Biochemist: The target is a GRAM domain-containing protein from Eubacteriales: MKDAFIASLFHEGVLGGAIYLQSDKVLYRTNKSQLERKYRNLEMPYYRIKRVETGWAFCFPTVTLVMKGGPSYKFIIFNRRRFLTRFQTLKHPPY

The starting nanobody, numbered sequentially along its chain, is: QVQLVESGGGLVQPGRSLRLSCAASGYSIGDFLVAWYRQAPGKQRELVASILGDDIIRYADSVKGRFTISRDNGKNTVYLQMNSLKPEDTAVYYCNVRLLDYWGQGTQVTVSS

The two are predicted to dock like this:
Amino acid sequence: MKDAFIASLFHEGVLGGAIYLQSDKVLYRTNKSQLERKYRNLEMPYYRIKRVETGWAFCFPTVTLVMKGGPSYKFIIFNRRRFLTRFQTLKHPPY
Amino acid sequence: QVQLVESGGGLVQPGRSLRLSCAASGYSIGDFLVAWYRQAPGKQRELVASILGDDIIRYADSVKGRFTISRDNGKNTVYLQMNSLKPEDTAVYYCNVRLLDYWGQGTQVTVSS
Repeated sequence: MKDAFIASLFHEGVLGGAIYLQSDKVLYRTNKSQLERKYRNLEMPYYRIKRVETGWAFCFPTVTLVMKGGPSYKFIIFNRRRFLTRFQTLKHPPY
Repeated sequence: QVQLVESGGGLVQPGRSLRLSCAASGYSIGDFLVAWYRQAPGKQRELVASILGDDIIRYADSVKGRFTISRDNGKNTVYLQMNSLKPEDTAVYYCNVRLLDYWGQGTQVTVSS
């Protein structure tokens, strides 16, 4: 099972990394050492995600995770359809 | 900006059929889980059916075999085909796109002699 996605975070620029869909949260990781510790390993539990928005940055597909509090997080995720399918399955399990 | 409009409800006799539509505008819903809920007077809103993509489909036990959910992404629309309707199916039916937190205004279905 592949629950890892190449993803770039919009935070003071476009920061390459990866998203991991875990059983209870979305985890973003990047190797960019200049970032605050929070943004190098960004944890977004499903219960804190209010909604999801999609869009485009030029020709790149974007996903915004809108949080119930604090900032929203916008990503470029090239395999957006697969990400959305897996995300929705994990956040809203059947039933 | 995003609107969901339910249609297709009405008054029908038991045993007849209706087809509900949930048309979205202002946003493409093809990649999102869309669900039909219903609420009868004095009762809590209950899940009827849901669809994610073309083939991840769920039904409430009370409607299995009688109702069919489907989608037409070219029309940005999700349908609920309701066959063999019973008086207990009487309710306001709502569509919902869970991740977008959008709801329609509902369409009334009344099954009565």

Structural biologist: All structures and binding effects here are computed, not measured, and may be mistaken.

Biochemist: What does Arg58→Pro do in the binder's CDR2?

Structural biologist: It is predicted to impair binding. Arg58 rests against the target's Pro94, and the mutant has no reliable pose. Proline may lack the reach or strain the backbone. The starting sequence remains the working design.

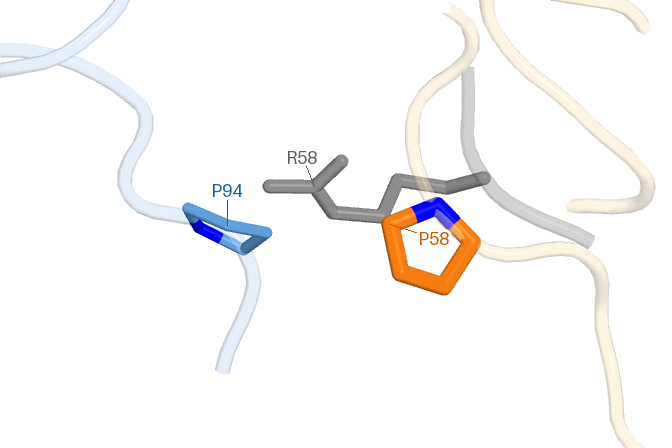
Arg58→Pro near the target's Pro94, with old side chains gray, new ones orange and target residues blue. The close-ups each come from a single predicted structure, whose polar contacts are dashed; the description keeps to bonds found in a majority of the models.

Biochemist: And Leu33→Gln in CDR1 with Leu99→Val in CDR3?

Structural biologist: Predicted affinity increases, and both changes enter the working design. Gln33 keeps the backbone hydrogen bond to the target's Gln88. Val99, smaller but still hydrophobic, retains the backbone bond to the target's Val52 and packs against Val52, Phe87, Gln88 and Lys91. Elsewhere, binder Phe32 gains contact with the target's Thr54, and binder Asp101 with its Arg51. Neither change can be credited alone.

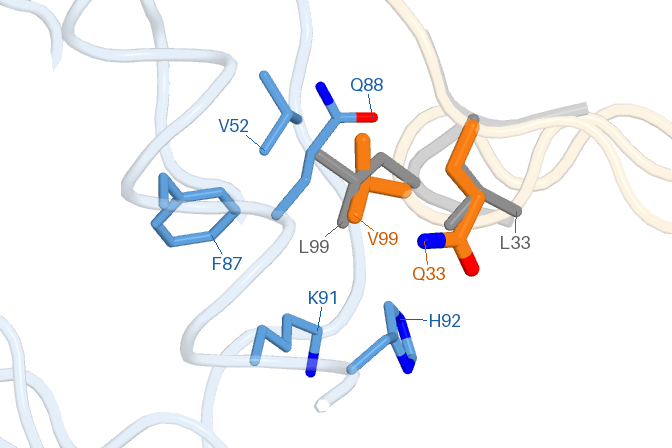
Leu99→Val and Leu33→Gln, with the target's Val52, Phe87, Gln88, Lys91 and His92.

Biochemist: What about Leu52→Asp and Arg58→Ile, both in CDR2?

Structural biologist: The predicted effect is strongly negative. The original residues touch the target's Gln88 and Pro94, respectively, and no dependable pose emerges without them. Putting a charge where leucine packs may be costly, though either change could be responsible.

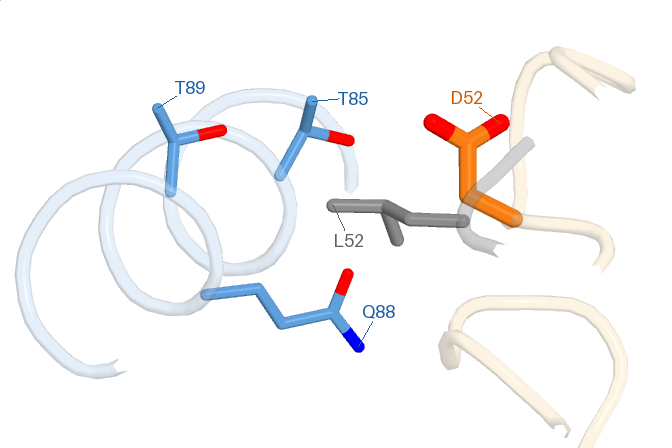
Leu52→Asp beside the target's Thr85, Gln88 and Thr89.

Biochemist: How do Tyr27→Val in CDR1 and Ile56→Val in CDR2 fare?

Structural biologist: That mutant scores below the working design. Val56 still touches the target's Pro94, but Val27 cannot replace the tyrosine's hydrogen bond to its Thr54. Binder Asp31, Phe32 and Val99 also lose some packing, so Tyr27 may help seat the loops.

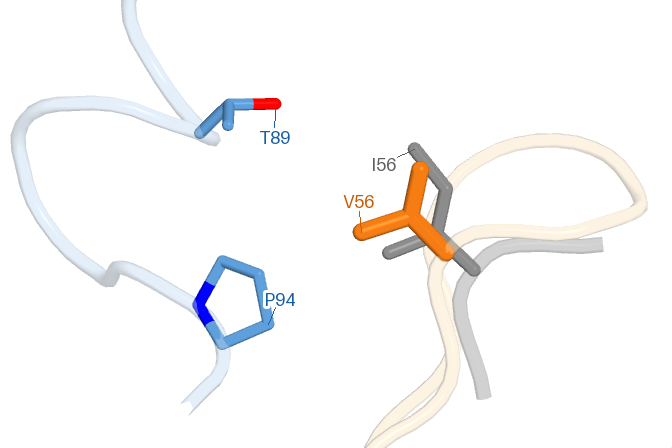
Ile56→Val near the target's Thr89 and Pro94.

Biochemist: Suppose we combine Ile57→Thr in CDR2 with Arg98→Ala in CDR3?

Structural biologist: Predicted affinity decreases sharply, and the pose becomes uncertain. Ile57 has no consistent target contact, whereas Arg98 lies against the target's His92. Losing that long side chain is the likelier cause, but it isn't isolated.

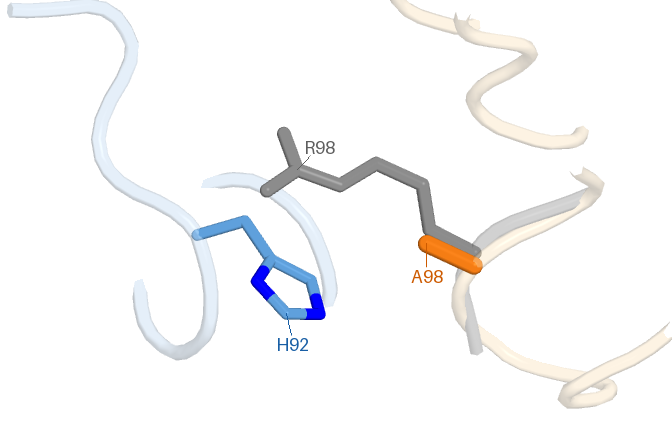
Arg98→Ala, overlaid on the working design's pose, near the target's His92.

Biochemist: And Ile56→Pro with Val99→Gly?

Structural biologist: Together they are predicted to be very harmful, with no convincing pose. Ile56 normally meets the target's Pro94, and Val99 fills the space among its Val52, Phe87, Gln88 and Lys91. Glycine would leave that space empty, while proline could distort CDR2.

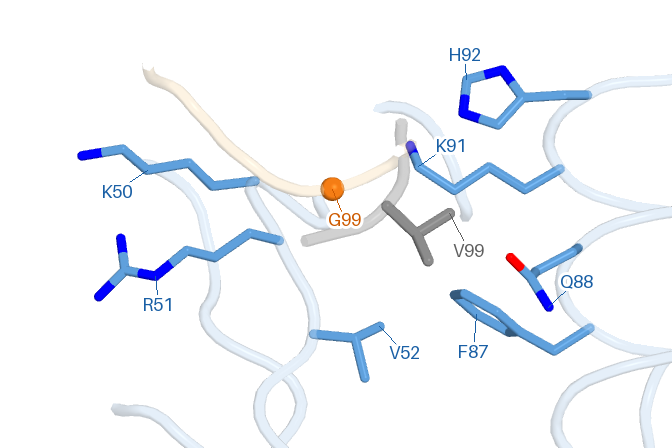
Val99→Gly, overlaid on the working design's pose, with the target's Val52, Phe87, Gln88 and Lys91.

Biochemist: What happens with Arg58→His plus Leu100→Phe in CDR3?

Structural biologist: Predicted affinity is about level, and the working design stays. The pose moves: His58 meets the target's Tyr95 instead of Pro94, and Phe100 reaches its Leu84, whereas leucine only grazed Arg51 and Val52. Binder Gln33 gains a hydrogen bond to the target's His92 backbone, but Tyr27 loses its bond to Thr54. Gains and losses appear to cancel.

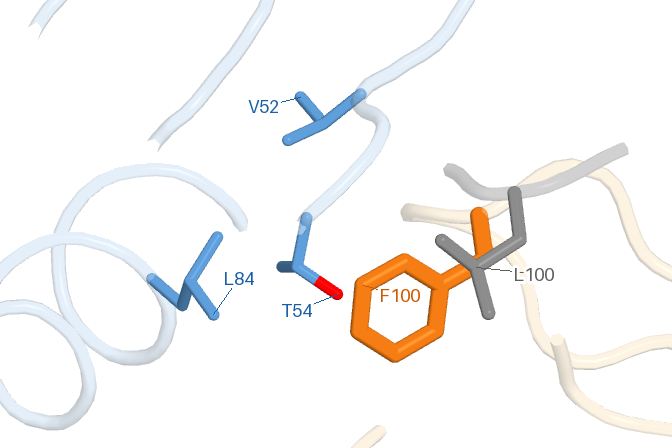
Leu100→Phe with the target's Val52, Thr54 and Leu84.

Biochemist: How about Arg98→Thr with Val99→Glu?

Structural biologist: This pair is predicted to impair binding severely, and no trustworthy pose results. Threonine may fall short of the target's His92, which arginine reaches, and glutamate would put a charge against its hydrophobic Val52 and Phe87.

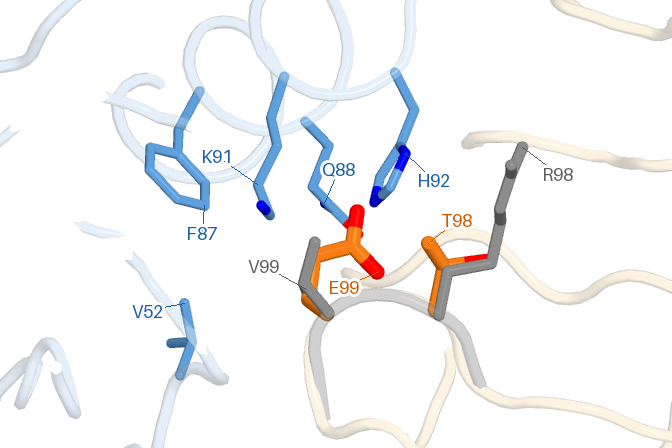
Val99→Glu and Arg98→Thr, overlaid on the working design's pose, near the target's Val52, Phe87 and His92.

Biochemist: What does Asp31→Phe do in CDR1?

Structural biologist: It scores far below the working design. Asp31 packs against the target's Arg81 and forms a salt bridge with it, while its backbone bonds to Gln88. The mutant's pose is unresolved, suggesting that in this sequence the ring cannot make up for the lost charge pair.

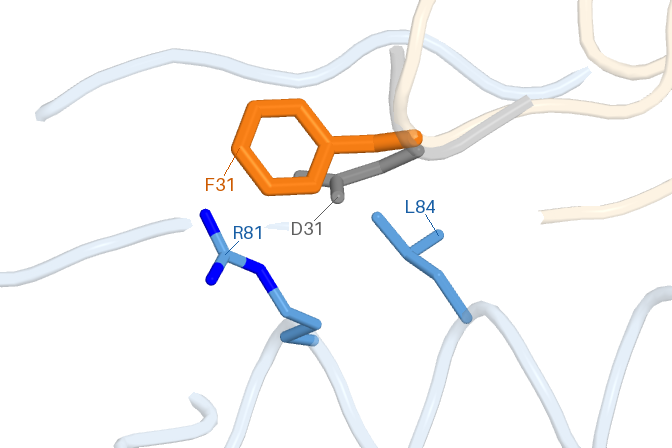
Asp31→Phe, overlaid on the working design's pose, beside the target's Arg81 and Leu84.

Biochemist: And Arg58→Lys with Asp101→Gly in CDR3?

Structural biologist: The predicted effect is heavily negative. Arg58 touches the target's Pro94 and Asp101 its Arg51, and the mutant cannot be placed with confidence. Lysine keeps the charge, but glycine removes an acid beside an arginine and may loosen CDR3. Their effects can't be separated.

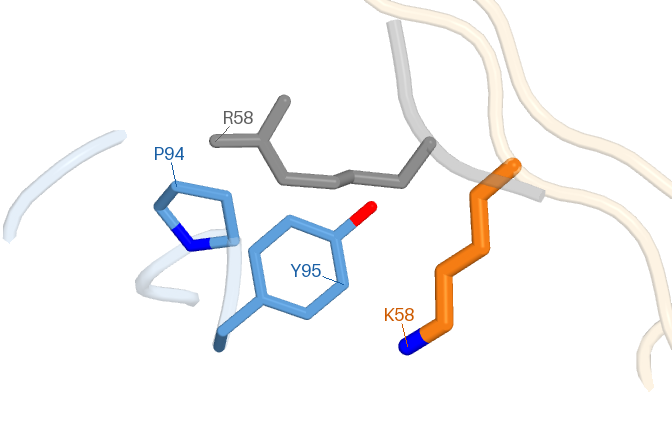
Arg58→Lys near the target's Pro94 and Tyr95.

Biochemist: What about Phe32→Tyr in CDR1 with Asp101→Trp?

Structural biologist: Predicted affinity decreases greatly. Tyr32 keeps the target's Leu84 but loses Thr54, Trp101 still meets its Arg51, and binder Val99 slips off its Lys91. The added hydroxyl or the missing acid may matter, but these modest contact differences don't fully explain the drop.

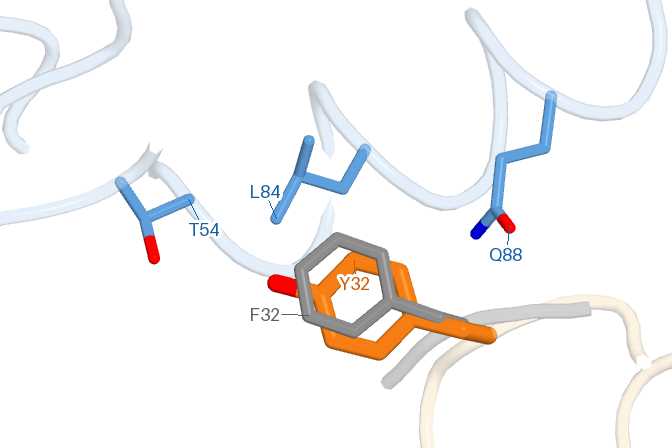
Phe32→Tyr with the target's Thr54, Leu84 and Gln88.

Biochemist: And Leu100→Ser?

Structural biologist: It is predicted to improve binding, and joins the working design. Where leucine hardly touched the target, serine packs against its Arg51 and hydrogen-bonds to its Val52 backbone. A small polar group seems to suit this strand's available backbone. Binder Val99 gives up its bond to that valine, while Tyr27 switches its bond there from Thr54. Binder Phe32 gains contact with the same valine and Asp31 with the target's Leu84, though Ile56 leaves Pro94.

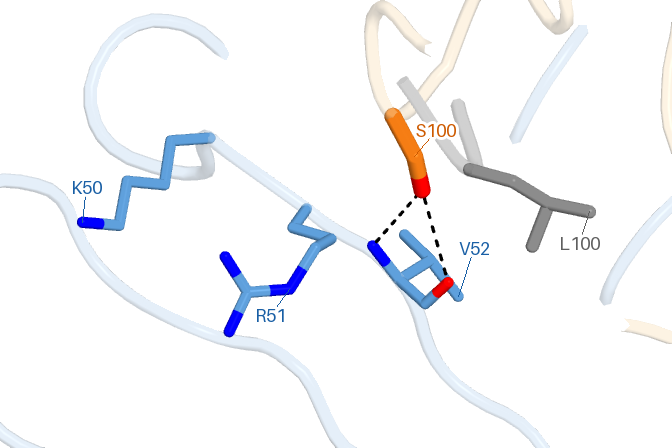
Leu100→Ser beside the target's Lys50, Arg51 and Val52.

Biochemist: What about Ser28→Thr with Asp31→Phe, both in CDR1?

Structural biologist: They are predicted to be helpful, and both are carried forward. Thr28 just brushes the target's Thr54, where serine had no lasting contact. Phe31 sacrifices the salt bridge but spreads across the target's Thr54, Arg80, Arg81 and Leu84, keeping the backbone bond to Gln88. Arginine side chains can offer a ring good packing surfaces. Binder Gly30's backbone now bonds to Arg81, and Val99 reaches the target's His92. Since Asp31→Phe scored far lower earlier, it presumably needs Ser100, Thr28 or both.

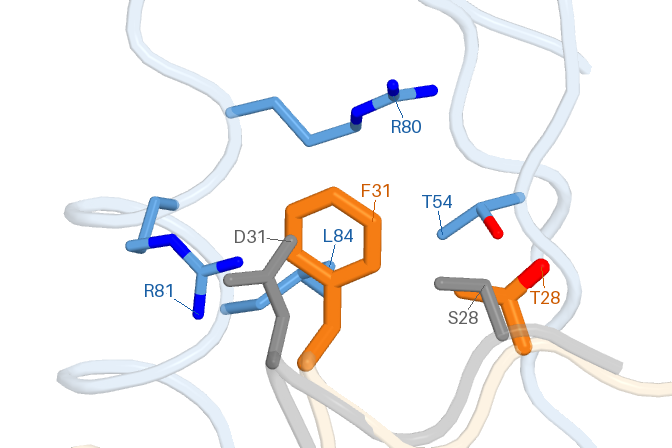
Asp31→Phe and Ser28→Thr, with the target's Thr54, Arg80, Arg81 and Leu84.

Biochemist: How do Ser100→Met and Tyr102→Trp fare in CDR3?

Structural biologist: They score far below the working design. Met100 touches the target's Val52 but lacks serine's hydrogen bond, and Trp102 loses tyrosine's contact with its Arg51. The binder shifts, making new contacts but breaking the bonds from its Tyr27 and Gly30. The extra bulk may push it off the strand.

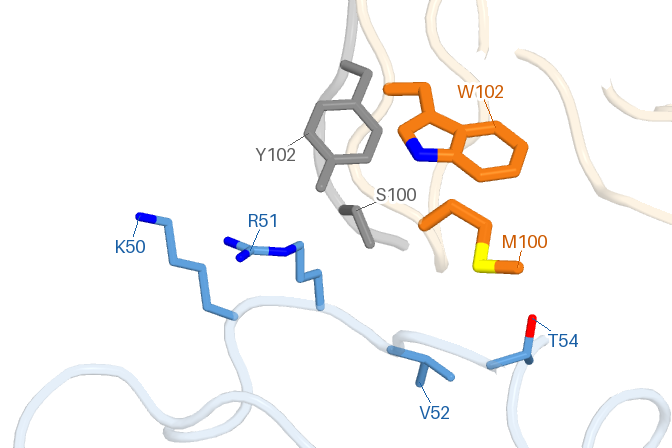
Ser100→Met and Tyr102→Trp, with the target's Lys50, Arg51, Val52 and Thr54.

Biochemist: What does Phe32→Gln do?

Structural biologist: It is predicted to be harmful. Glutamine hydrogen-bonds to the target's Val52 backbone but gives up the ring's packing against Val52, Thr54, Leu84 and Gln88. Binder Gly30 and Phe31 lose contacts too. A polar bond seems poor compensation in this largely hydrophobic spot.

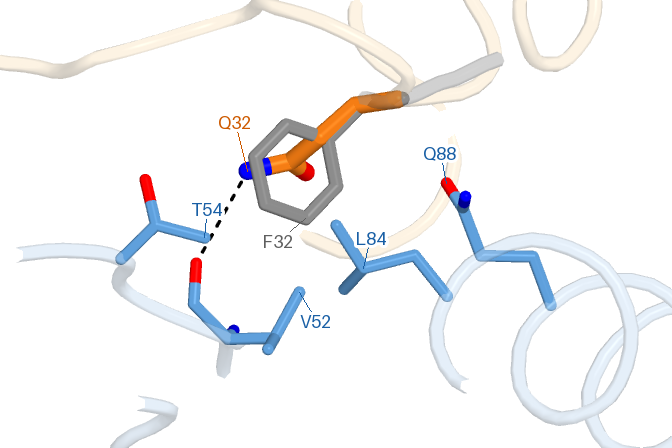
Phe32→Gln among the target's Val52, Thr54, Leu84 and Gln88.

Biochemist: And Ser50→Ala in CDR2?

Structural biologist: It is predicted to be harmless but no real gain, so it isn't kept. Alanine packs against the target's Tyr95, which serine only skims. Binder Gln33 and Ala35 also reach that ring, while Leu52 loses the target's Gln88, apparently an even trade.

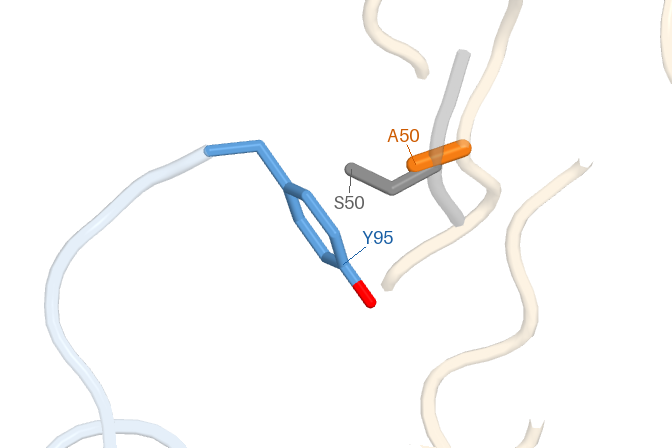
Ser50→Ala beside the target's Tyr95.

Biochemist: What about Phe31→Tyr with Tyr102→Trp?

Structural biologist: The predicted effect is negative. Tyr31 keeps phenylalanine's contacts and adds a hydrogen bond to the target's Arg80, and Trp102 holds on to its Arg51. Binder Val99 loses the target's His92, but the contacts otherwise offer little explanation.

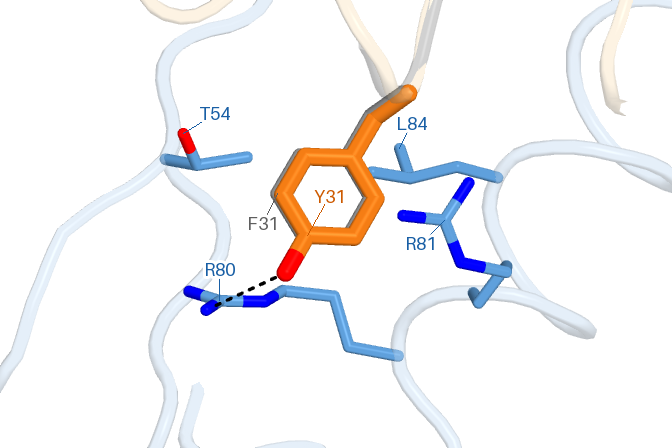
Phe31→Tyr with the target's Thr54, Arg80, Arg81 and Leu84.

Biochemist: Which design comes out best overall?

Structural biologist: The one carrying Ser28→Thr, Asp31→Phe, Leu33→Gln, Leu99→Val and Leu100→Ser. Its predicted binding is far better than the start's, with a confidently modelled interface: QVQLVESGGGLVQPGRSLRLSCAASGYTIGFFQVAWYRQAPGKQRELVASILGDDIIRYADSVKGRFTISRDNGKNTVYLQMNSLKPEDTAVYYCNVRVSDYWGQGTQVTVSS

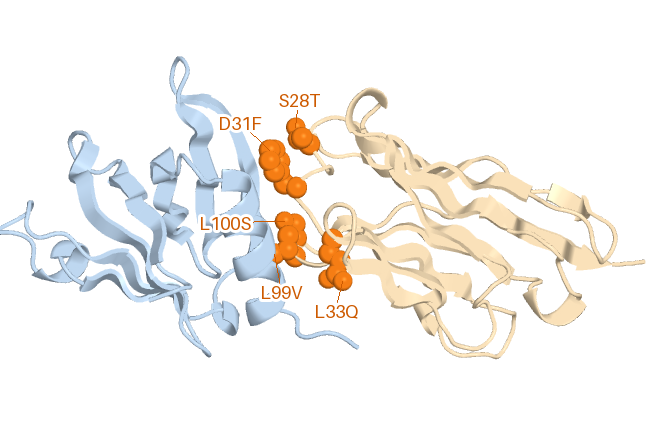
The final complex, with the target pale blue, the binder pale orange and changed side chains as orange spheres.

Biochemist: So what does this target want from a binder?

Structural biologist: The predictions favor hydrophobic packing between the target's strand around Val52 and its helix around Leu84 and Gln88. That means phenylalanine at binder position 32, a compact aliphatic residue at 99, and phenylalanine at 31, the latter only in the company of Thr28 and Ser100. They also favor hydrogen bonds to the target's Val52 backbone from Tyr27 and a small polar Ser100, and backbone bonds from CDR1 to the target's Arg81 and Gln88. At the edges, binder Arg98 covers the target's His92 and Tyr95, framework Tyr37 and Leu47 also meet Tyr95, and binder Tyr102 rests on the target's Arg51.

They disfavor glutamine at binder position 32 and proline at 58. From paired changes, and so less certainly, they argue against glycine or an acid at 99, shortening Arg98, replacing Tyr27 or Asp101, and tryptophan at 102.